# Substitutions in a minibinder against a VOC family protein

The target is a VOC family protein from Cyanophyceae.

Target sequence: MAIAAEPFATVIAFYQRFLDQAPNPLTPDRYGEFQLGPMRLGIFRPQPTHASEFSAASSGPLSLCLEVPNLEAAIAQVQAAGGACLPDDIILTSHGREVYAYDPVGNRLILHEGFLS

Starting minibinder sequence: SDPRLERAEEIRRAAEAVFARNPGLGSPFEQYLRLSPDGESLTQGFKGKSEAVMREVKRELSRRFGLPFELDELRNKKGRVIAYRVSVTLRRQ

In silico complex, binder last:
């Protein structure tokens, strides 16, 4: 799973802070990966010759949903890392609670807390 | 590679076709994917504001794929229904 990031350093810093995890691998100003549970999240700087193509692709309807043990704590972690996430926007479902979160350049995520203890 | 992602792509195309047949309903096609912490369950969901469209999504996907799709009401903190979700969970083989 990969997302386009411009500026690259800003997005890497957000995920490093939000996940409390250094990127590994990291190619400065080009590519970095983070572990999200059982999956890898890749962050890449789009090449100038492909910038319009990635902009169109990155505006697609897919949101990655991250399981979190405590929704309010995750909201605070997003905010502290420099992202945006509003507790008033929490959505209730039959399976738990969730909320949209945004990194500093506007990539959208879903934070999801299930009812399981 | 994960074969559940190939199945999810087929399901996505079918769901998108139902949305395309209902362009005036003011509900953009949205998909999410959620992987369980142990990696054993992949949940795929589709969100829309029209109950009628989302019931059609559930009906068509259930018919085509033979999987236990669920329809869920998405509520704000005041308990008001603000959207609907059709979802299915795909387990690791």
């Amino acid at each position: 799973m990969a997302i386009a990031a411009e500026p690259f350093a800003t997005v890497i810093a957000f995920y490093q802070r939000f996940l409390d995890q250094a990127p590994n691998p990291l190619t400065p100003d080009r590519y970095g990966e983070f572990q999200l549970g059982p999956m890898r999240l890749g962050i890449f700087r789009p090449q100038p010759t492909h910038a319009s193509e990635f902009s169109a692709a990155s505006s697609g309807p897919l949101s990655l949903c991250l399981e979190v043990p405590n929704l309010e704590a995750a909201i605070a972690q997003v905010q502290a890392a420099g992202g945006a996430c509003l507790p008033d926007d929490i959505i209730l479902t039959s399976h738990g609670r969730e909320v949209y979160a945004y990194d500093p350049v506007g990539n959208r995520l879903i934070l999801h807390e299930g009812f399981l203890s | 590679s994960d074969p559940r992602l190939e199945r999810a792509e087929e399901i996505r195309r079918a769901a998108e076709a139902v949305f395309a047949r209902n362009p005036g309903l003011g509900s953009p096609f949205e998909q999410y994917l959620r992987l369980s912490p142990d990696g054993e369950s992949l949940t795929q969901g589709f969100k829309g504001k029209s109950e009628a469209v989302m019931r059609e999504v559930k009906r068509e996907l259930s018919r085509r794929f033979g999987l236990p799709f669920e329809l869920d009401e998405l509520r704000n903190k005041k308990g008001r229904v603000i959207a609907y979700r059709v979802s299915v969970t795909l387990r690791r083989q």

Every structure and every verdict on binding here comes from computation, not from measurement.

Step 1. The starting design, as the first incumbent, receives D72->E and K77->D. Binder D72, in the third strand, hydrogen-bonds to target S94, while loop residue K77 rests against target D88 and I90. The pair is predicted to be harmful and is dropped. E72 still bonds to S94 but fits less snugly, D77 only grazes I90 and L92, and hydrogen bonds to target H95 and H112 disappear. Placing an acid near D88 may contribute, though either substitution could be responsible.

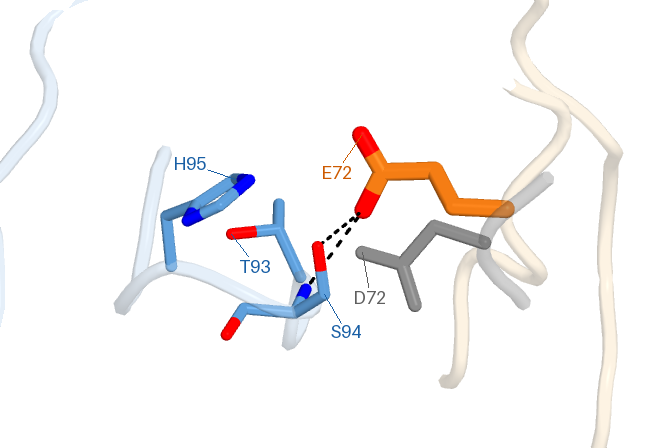
D72->E beside target T93, S94 and H95, with the old side chain gray, the new one orange and target residues blue. The close-ups each come from a single predicted structure, whose polar contacts are dashed; the text follows the consensus of the predictions, so the two can differ.

Step 2. E30->D shortens a residue in the binder's first strand that hydrogen-bonds to target Y100 and forms a salt bridge with target R108. Predicted affinity is essentially unchanged, so the incumbent stays. Aspartate keeps both interactions, suggesting that a shorter acid has enough reach.

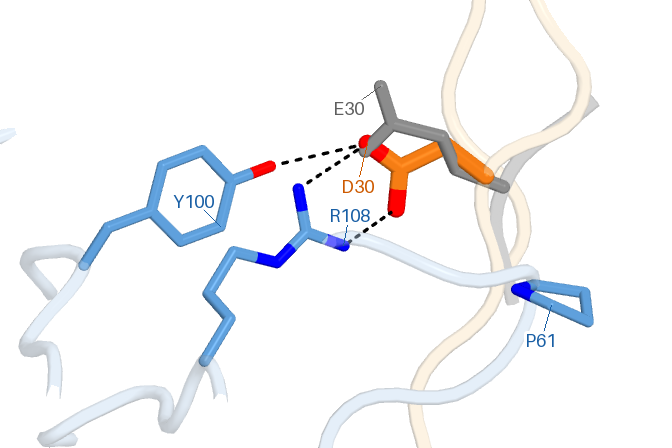
E30->D with target P61, Y100 and R108.

Step 3. R75->V alters a third-strand binder residue whose backbone hydrogen-bonds to that of target L92. The substitution is predicted to be harmless but offers no gain, and R75 remains. Valine makes the same bond, which needs no particular side chain.

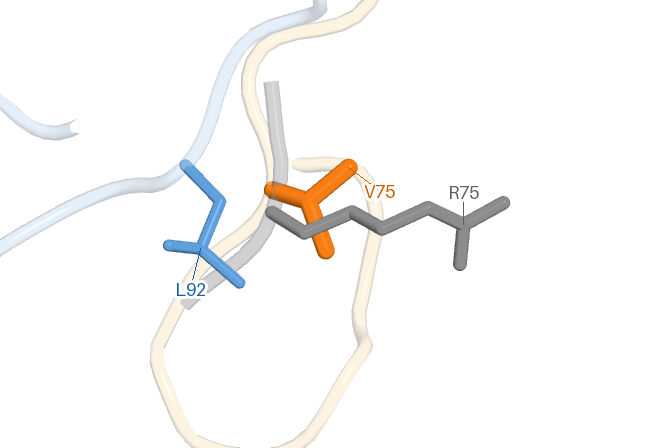
R75->V next to target L92.

Step 4. E30->P puts proline in place of the binder glutamate that engages target Y100 and R108. The modelled interface deteriorates, and E30 is retained. P30 loses both partners and merely brushes target P61 and S63. Its ring probably cannot span the gap, and it also restricts the backbone of the strand.

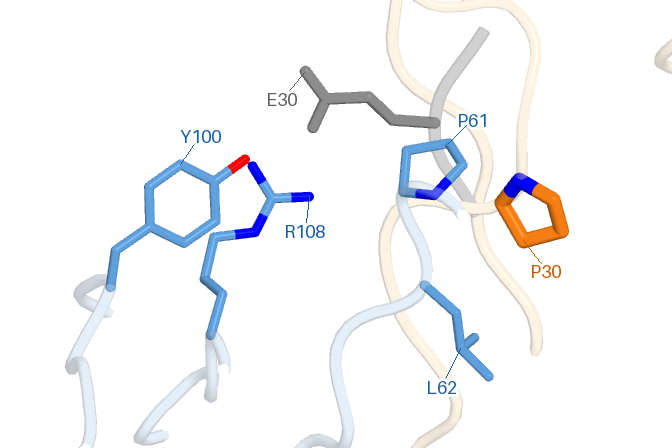
E30->P with target P61, L62, Y100 and R108.

Step 5. Q31->E and P37->N are made together. Binder Q31, in the first strand, pairs its backbone with target P61 and S63 and leans on L62, while loop residue P37 lies at the fringe of target P38 and E67. The result is expected to be a stronger binder and becomes the incumbent. Both new residues repeat the old contacts, and binder Y32 loses touch with target S63. The contacts do not explain the gain, and neither substitution can be credited alone.

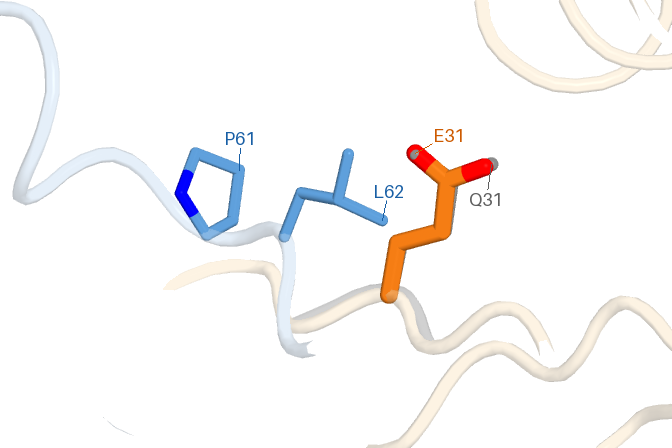
Q31->E beside target P61 and L62.

Step 6. D72->E is combined with L74->F in the binder's third strand, where D72 bonds to target S94 and L74 nestles against target T93. This is expected to reduce affinity greatly, and the incumbent stands. The complex can no longer be modelled reliably, so there are no new contacts to interpret. Larger side chains may crowd this edge of the target. D72->E also features in the setback of step 1, but neither step isolates it.

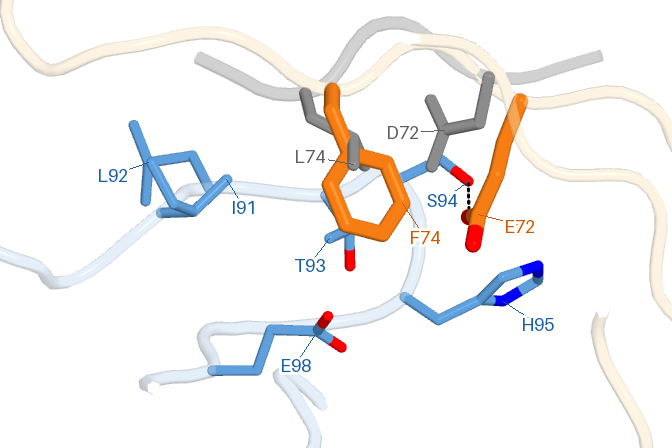
D72->E and L74->F with target I91, L92, T93, S94, H95 and E98.

Step 7. R85->A truncates an arginine in the binder's fourth strand that forms a salt bridge with target E98. The modelled interface improves, making this the new incumbent. A85 has no lasting contact with the target, but binder K47 now pairs with E98, and binder E30 settles against target Y100 and R108. The arginine may have been competing with K47 for the same acid. Removing a salt bridge can pay when a neighbor takes it over.

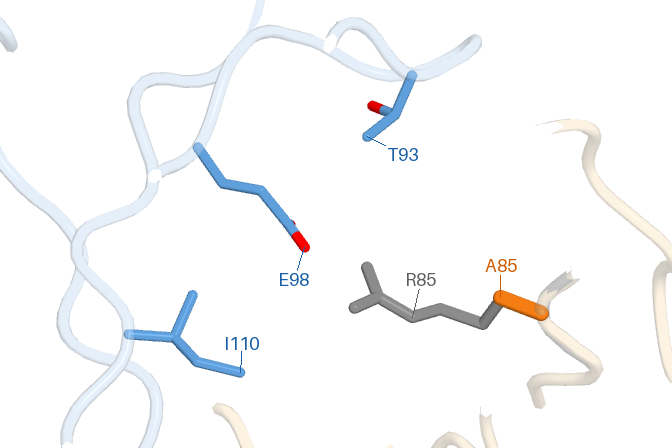
R85->A with target T93, E98 and I110.

Step 8. E30->L and K77->I replace charged binder residues with hydrophobic ones. E30 engages target Y100 and R108, and K77 touches target D88 and I90. Expected affinity holds level, and the pair is not adopted. L30 lies against Y100 and R108 without polar bonds, I77 keeps only I90, and binder R12 reaches target L62. Nonpolar contact may compensate for the lost bonds at position 30.

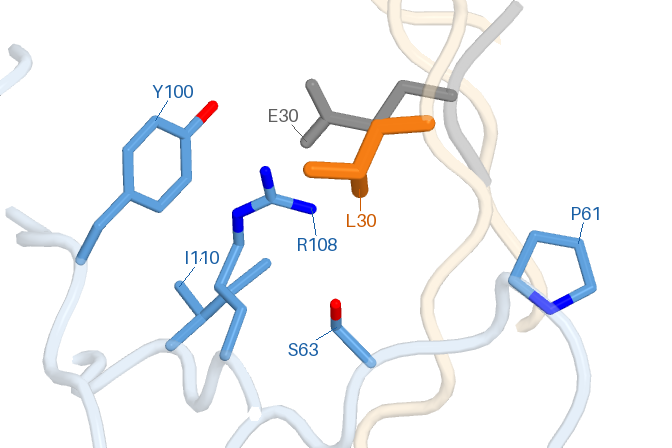
E30->L among target P61, S63, Y100, R108 and I110.

Step 9. F29->Y accompanies E31->Q. Binder F29, in a loop, skims target P61, and E31 contacts P61, L62 and S63. The pair is predicted to be harmless, with no benefit, so the incumbent continues. Y29 meets target S59 and G60, and both new residues hydrogen-bond to the G60 backbone. Lost contacts between binder E30 and target Y100, and binder L33 and target L62, may offset these additions.

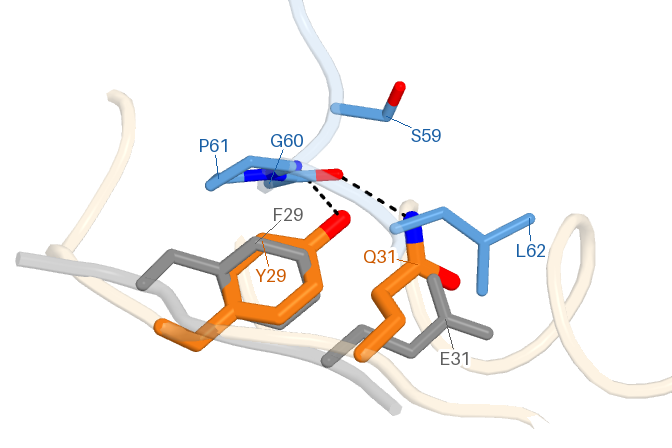
E31->Q and F29->Y with target S59, G60, P61 and L62.

Step 10. S36->Y enlarges a binder loop residue that has only slight contact with target P38. The modelled interface is neither better nor worse, and S36 stays. Y36 lies against target E67, while binder R34 trades its salt bridge with E67 for one with target E98. The tyrosine seems to redistribute contacts with little net effect.

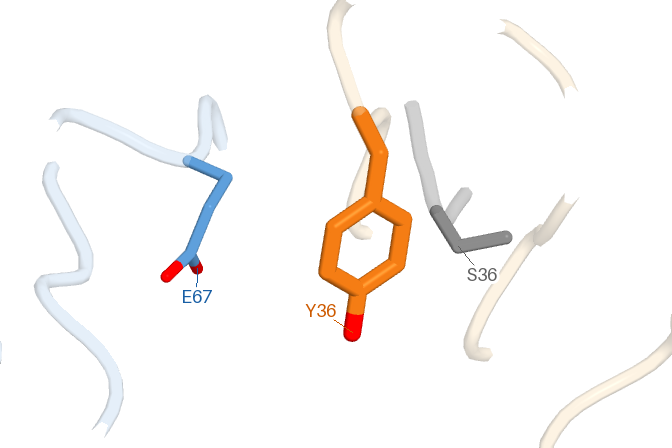
S36->Y beside target E67.

Step 11. E31->Q, on its own, restores the starting residue where the binder pairs with target P61 and S63 and touches L62. No real change in affinity is expected, and E31 is kept. Glutamine preserves those contacts and adds a hydrogen bond to the target G60 backbone. The charge appears unimportant in this incumbent, which hints that P37->N mattered in step 5 without establishing it.

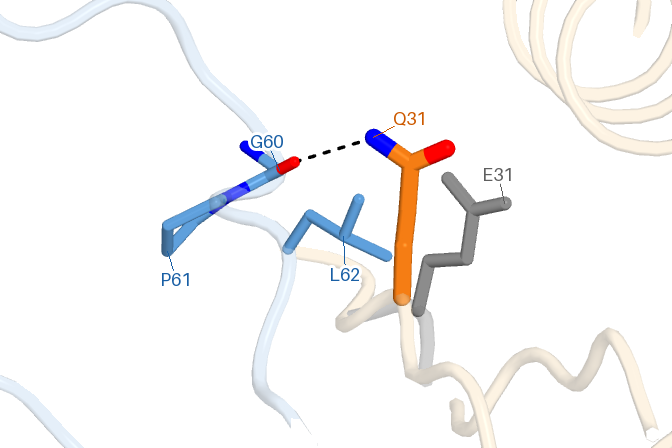
E31->Q with target G60, P61 and L62.

Step 12. K77->Y brings an aromatic ring to the binder loop that rests on target D88 and I90. The prediction is neutral, leaving the incumbent in place. Y77 only glances off D88, I90 and L92, so the lysine's contacts probably contribute little.

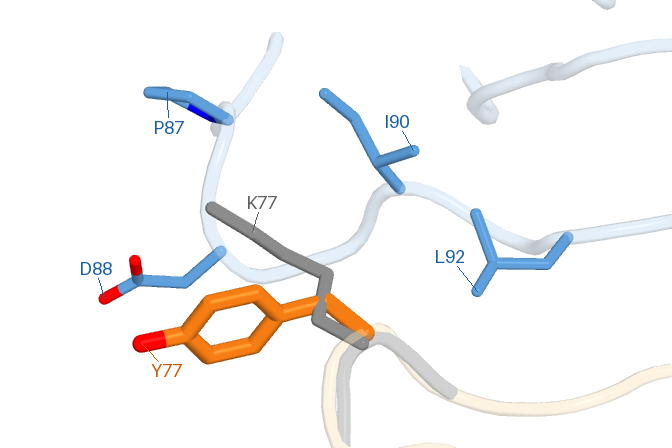
K77->Y near target P87, D88, I90 and L92.

Step 13. P28->G and F29->Y change the loop before the binder's first strand. P28 makes no consistent target contact, and F29 just reaches target P61. Predicted binding is about the same, and neither is carried forward. Neither new residue holds on to the target, although binder L35 gains a backbone bond to target C65. The tyrosine contacts of step 9 do not recur, so they may depend on the surrounding residues.

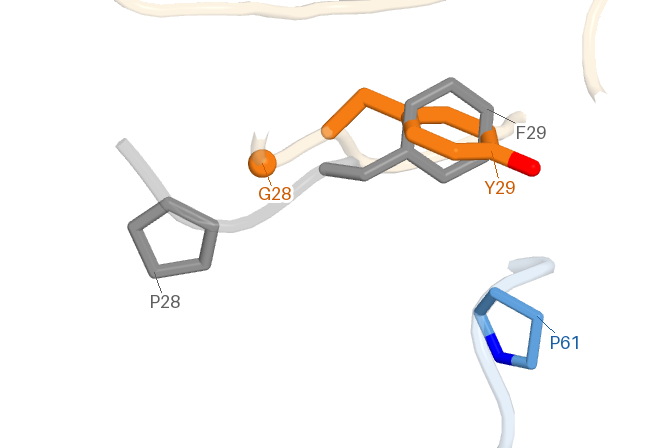
F29->Y and P28->G near target P61.

Step 14. K77->V swaps the binder lysine beside target D88 and I90 for a small branched residue. It is predicted to be harmless and no more, so K77 remains. V77 touches I90 alone, and binder L74 picks up target I91. As with isoleucine in step 8, contact with D88 looks dispensable.

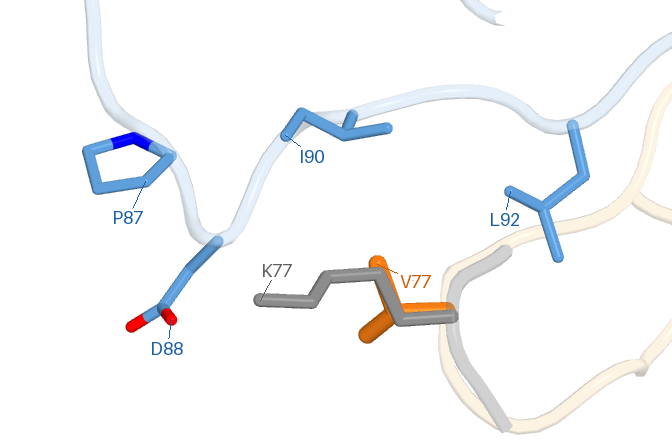
K77->V with target P87, D88, I90 and L92.

Step 15. K77->R keeps the binder's positive charge next to target D88 and I90. The variant is expected to bind about as well as the incumbent and does not replace it. R77 retains both contacts and adds a salt bridge to D88 and a hydrogen bond to the target P87 backbone. Such bonds in a loop may gain little over bonds to water.

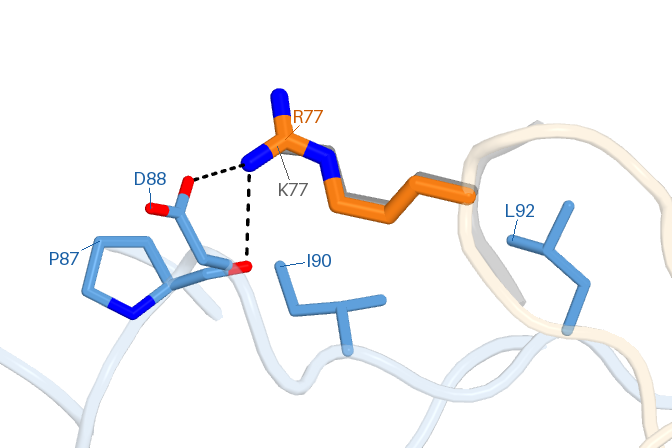
R77 from K77->R, with target P87, D88, I90 and L92.

Step 16. R12->N is paired with E31->A. Binder R12, in the first helix, is in marginal contact with target L62, while E31 leans on L62 and pairs with P61 and S63. The modelled interface holds steady, as does the incumbent. N12 remains peripheral, and A31 gives up L62 but keeps the backbone bonds. Position 31 seems to work mainly through its backbone.

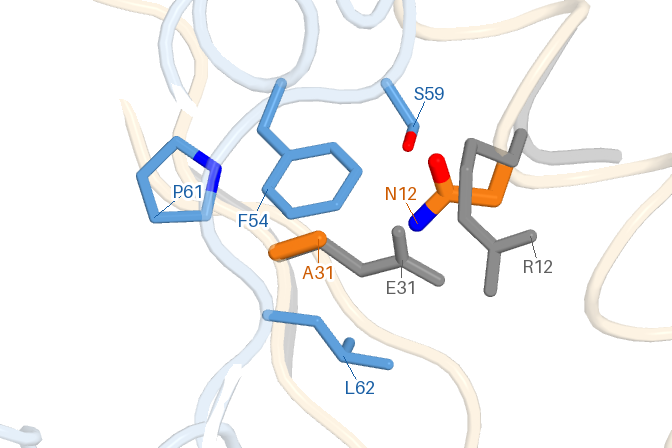
E31->A and R12->N with target F54, S59, P61 and L62.

Step 17. Y32->L and L35->Y both fall in the binder's first strand. Y32 covers target C65 and I110, and L35 sits against target P38 and M39. The result is expected to be a weaker binder and is set aside. L32 touches only I110, Y35 keeps the leucine's partners, and binder K47 loses its hydrogen bond to target Y100. Losing the ring at 32 or adding bulk at 35 could each be the cause.

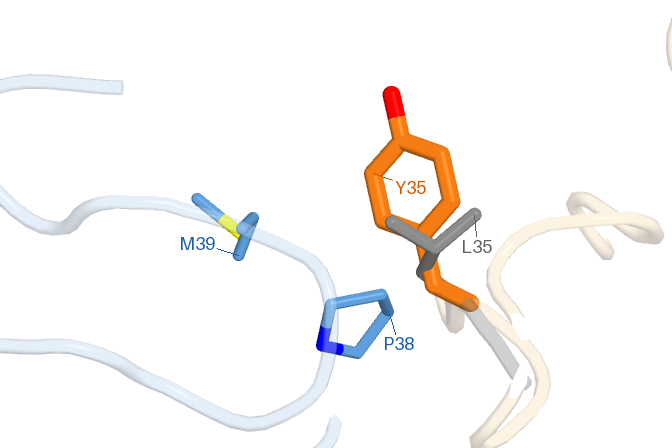
L35->Y beside target P38 and M39.

Step 18. G24->P changes a binder loop residue with no regular target contact, and Y32->F removes the hydroxyl from the ring that covers target C65 and I110. Together they are predicted to be harmless, though not helpful, and are not kept. P24 stays clear of the target, and F32 touches only I110. The hydroxyl seems expendable, and lost contact with C65 is unlikely by itself to explain step 17.

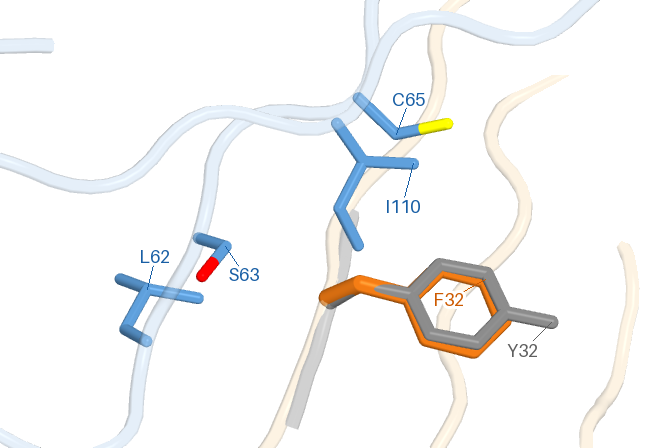
Y32->F with target L62, S63, C65 and I110.

Step 19. E31->I places a branched hydrophobic residue where the binder meets target P61, L62 and S63. Expected affinity hardly moves, and the incumbent is retained. I31 rests on P61 and L62 and keeps the backbone bond to S63, but not that to P61. This position appears to accept varied side chains while the strands stay paired.

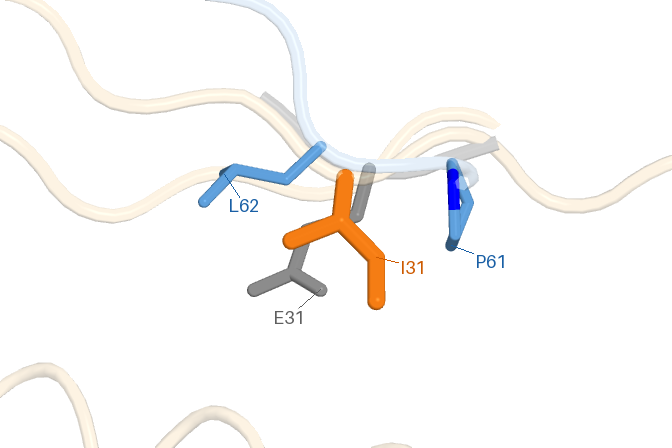
I31 from E31->I, beside target P61 and L62.

The best design is the incumbent from step 7, carrying Q31->E, P37->N and R85->A. Its interface is modelled with confidence, and it is expected to be a much stronger binder than the starting design.

Final sequence: SDPRLERAEEIRRAAEAVFARNPGLGSPFEEYLRLSNDGESLTQGFKGKSEAVMREVKRELSRRFGLPFELDELRNKKGRVIAYAVSVTLRRQ

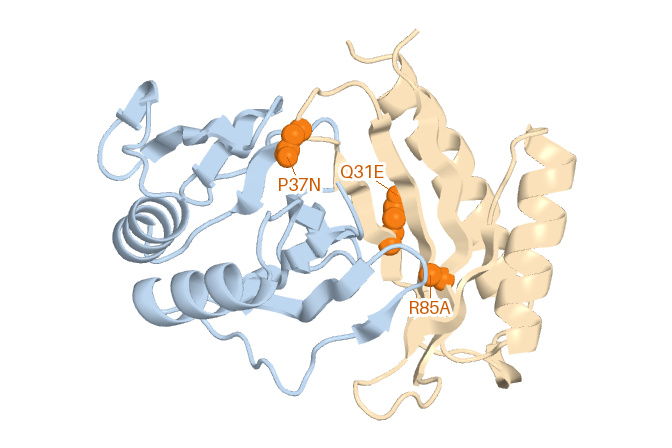
The final complex, with the target pale blue, the binder pale orange and side chains that differ from the start shown as orange spheres.

For this target, the predictions favor a binder that pairs backbones in two places: binder 31 and 33 with target P61, S63 and C65, and binder 75 with target L92. Side-chain identity matters little among the variants tried at 31 and 75. Along the first strand, the favored pattern is an acid or possibly leucine at 30 facing target Y100 and R108, an aromatic ring at 32 over target I110, and leucines at 33 and 35 against target L62, P38 and M39. Binder R34 meets target E67 and H112. A small residue at 85 is favored, apparently leaving binder K47 to engage target E98, and N37 is worth retaining although its role is unresolved.

In the third strand, the predictions support keeping binder E70 by target H95, and the compact D72 and L74 by target S94 and T93. Position 77 tolerates basic, aliphatic and aromatic side chains. They argue against proline at 30 and against the combinations of E72 with F74, E72 with D77, and L32 with Y35. Extra contacts from the loops at 29, 36 and 77 bring no predicted gain.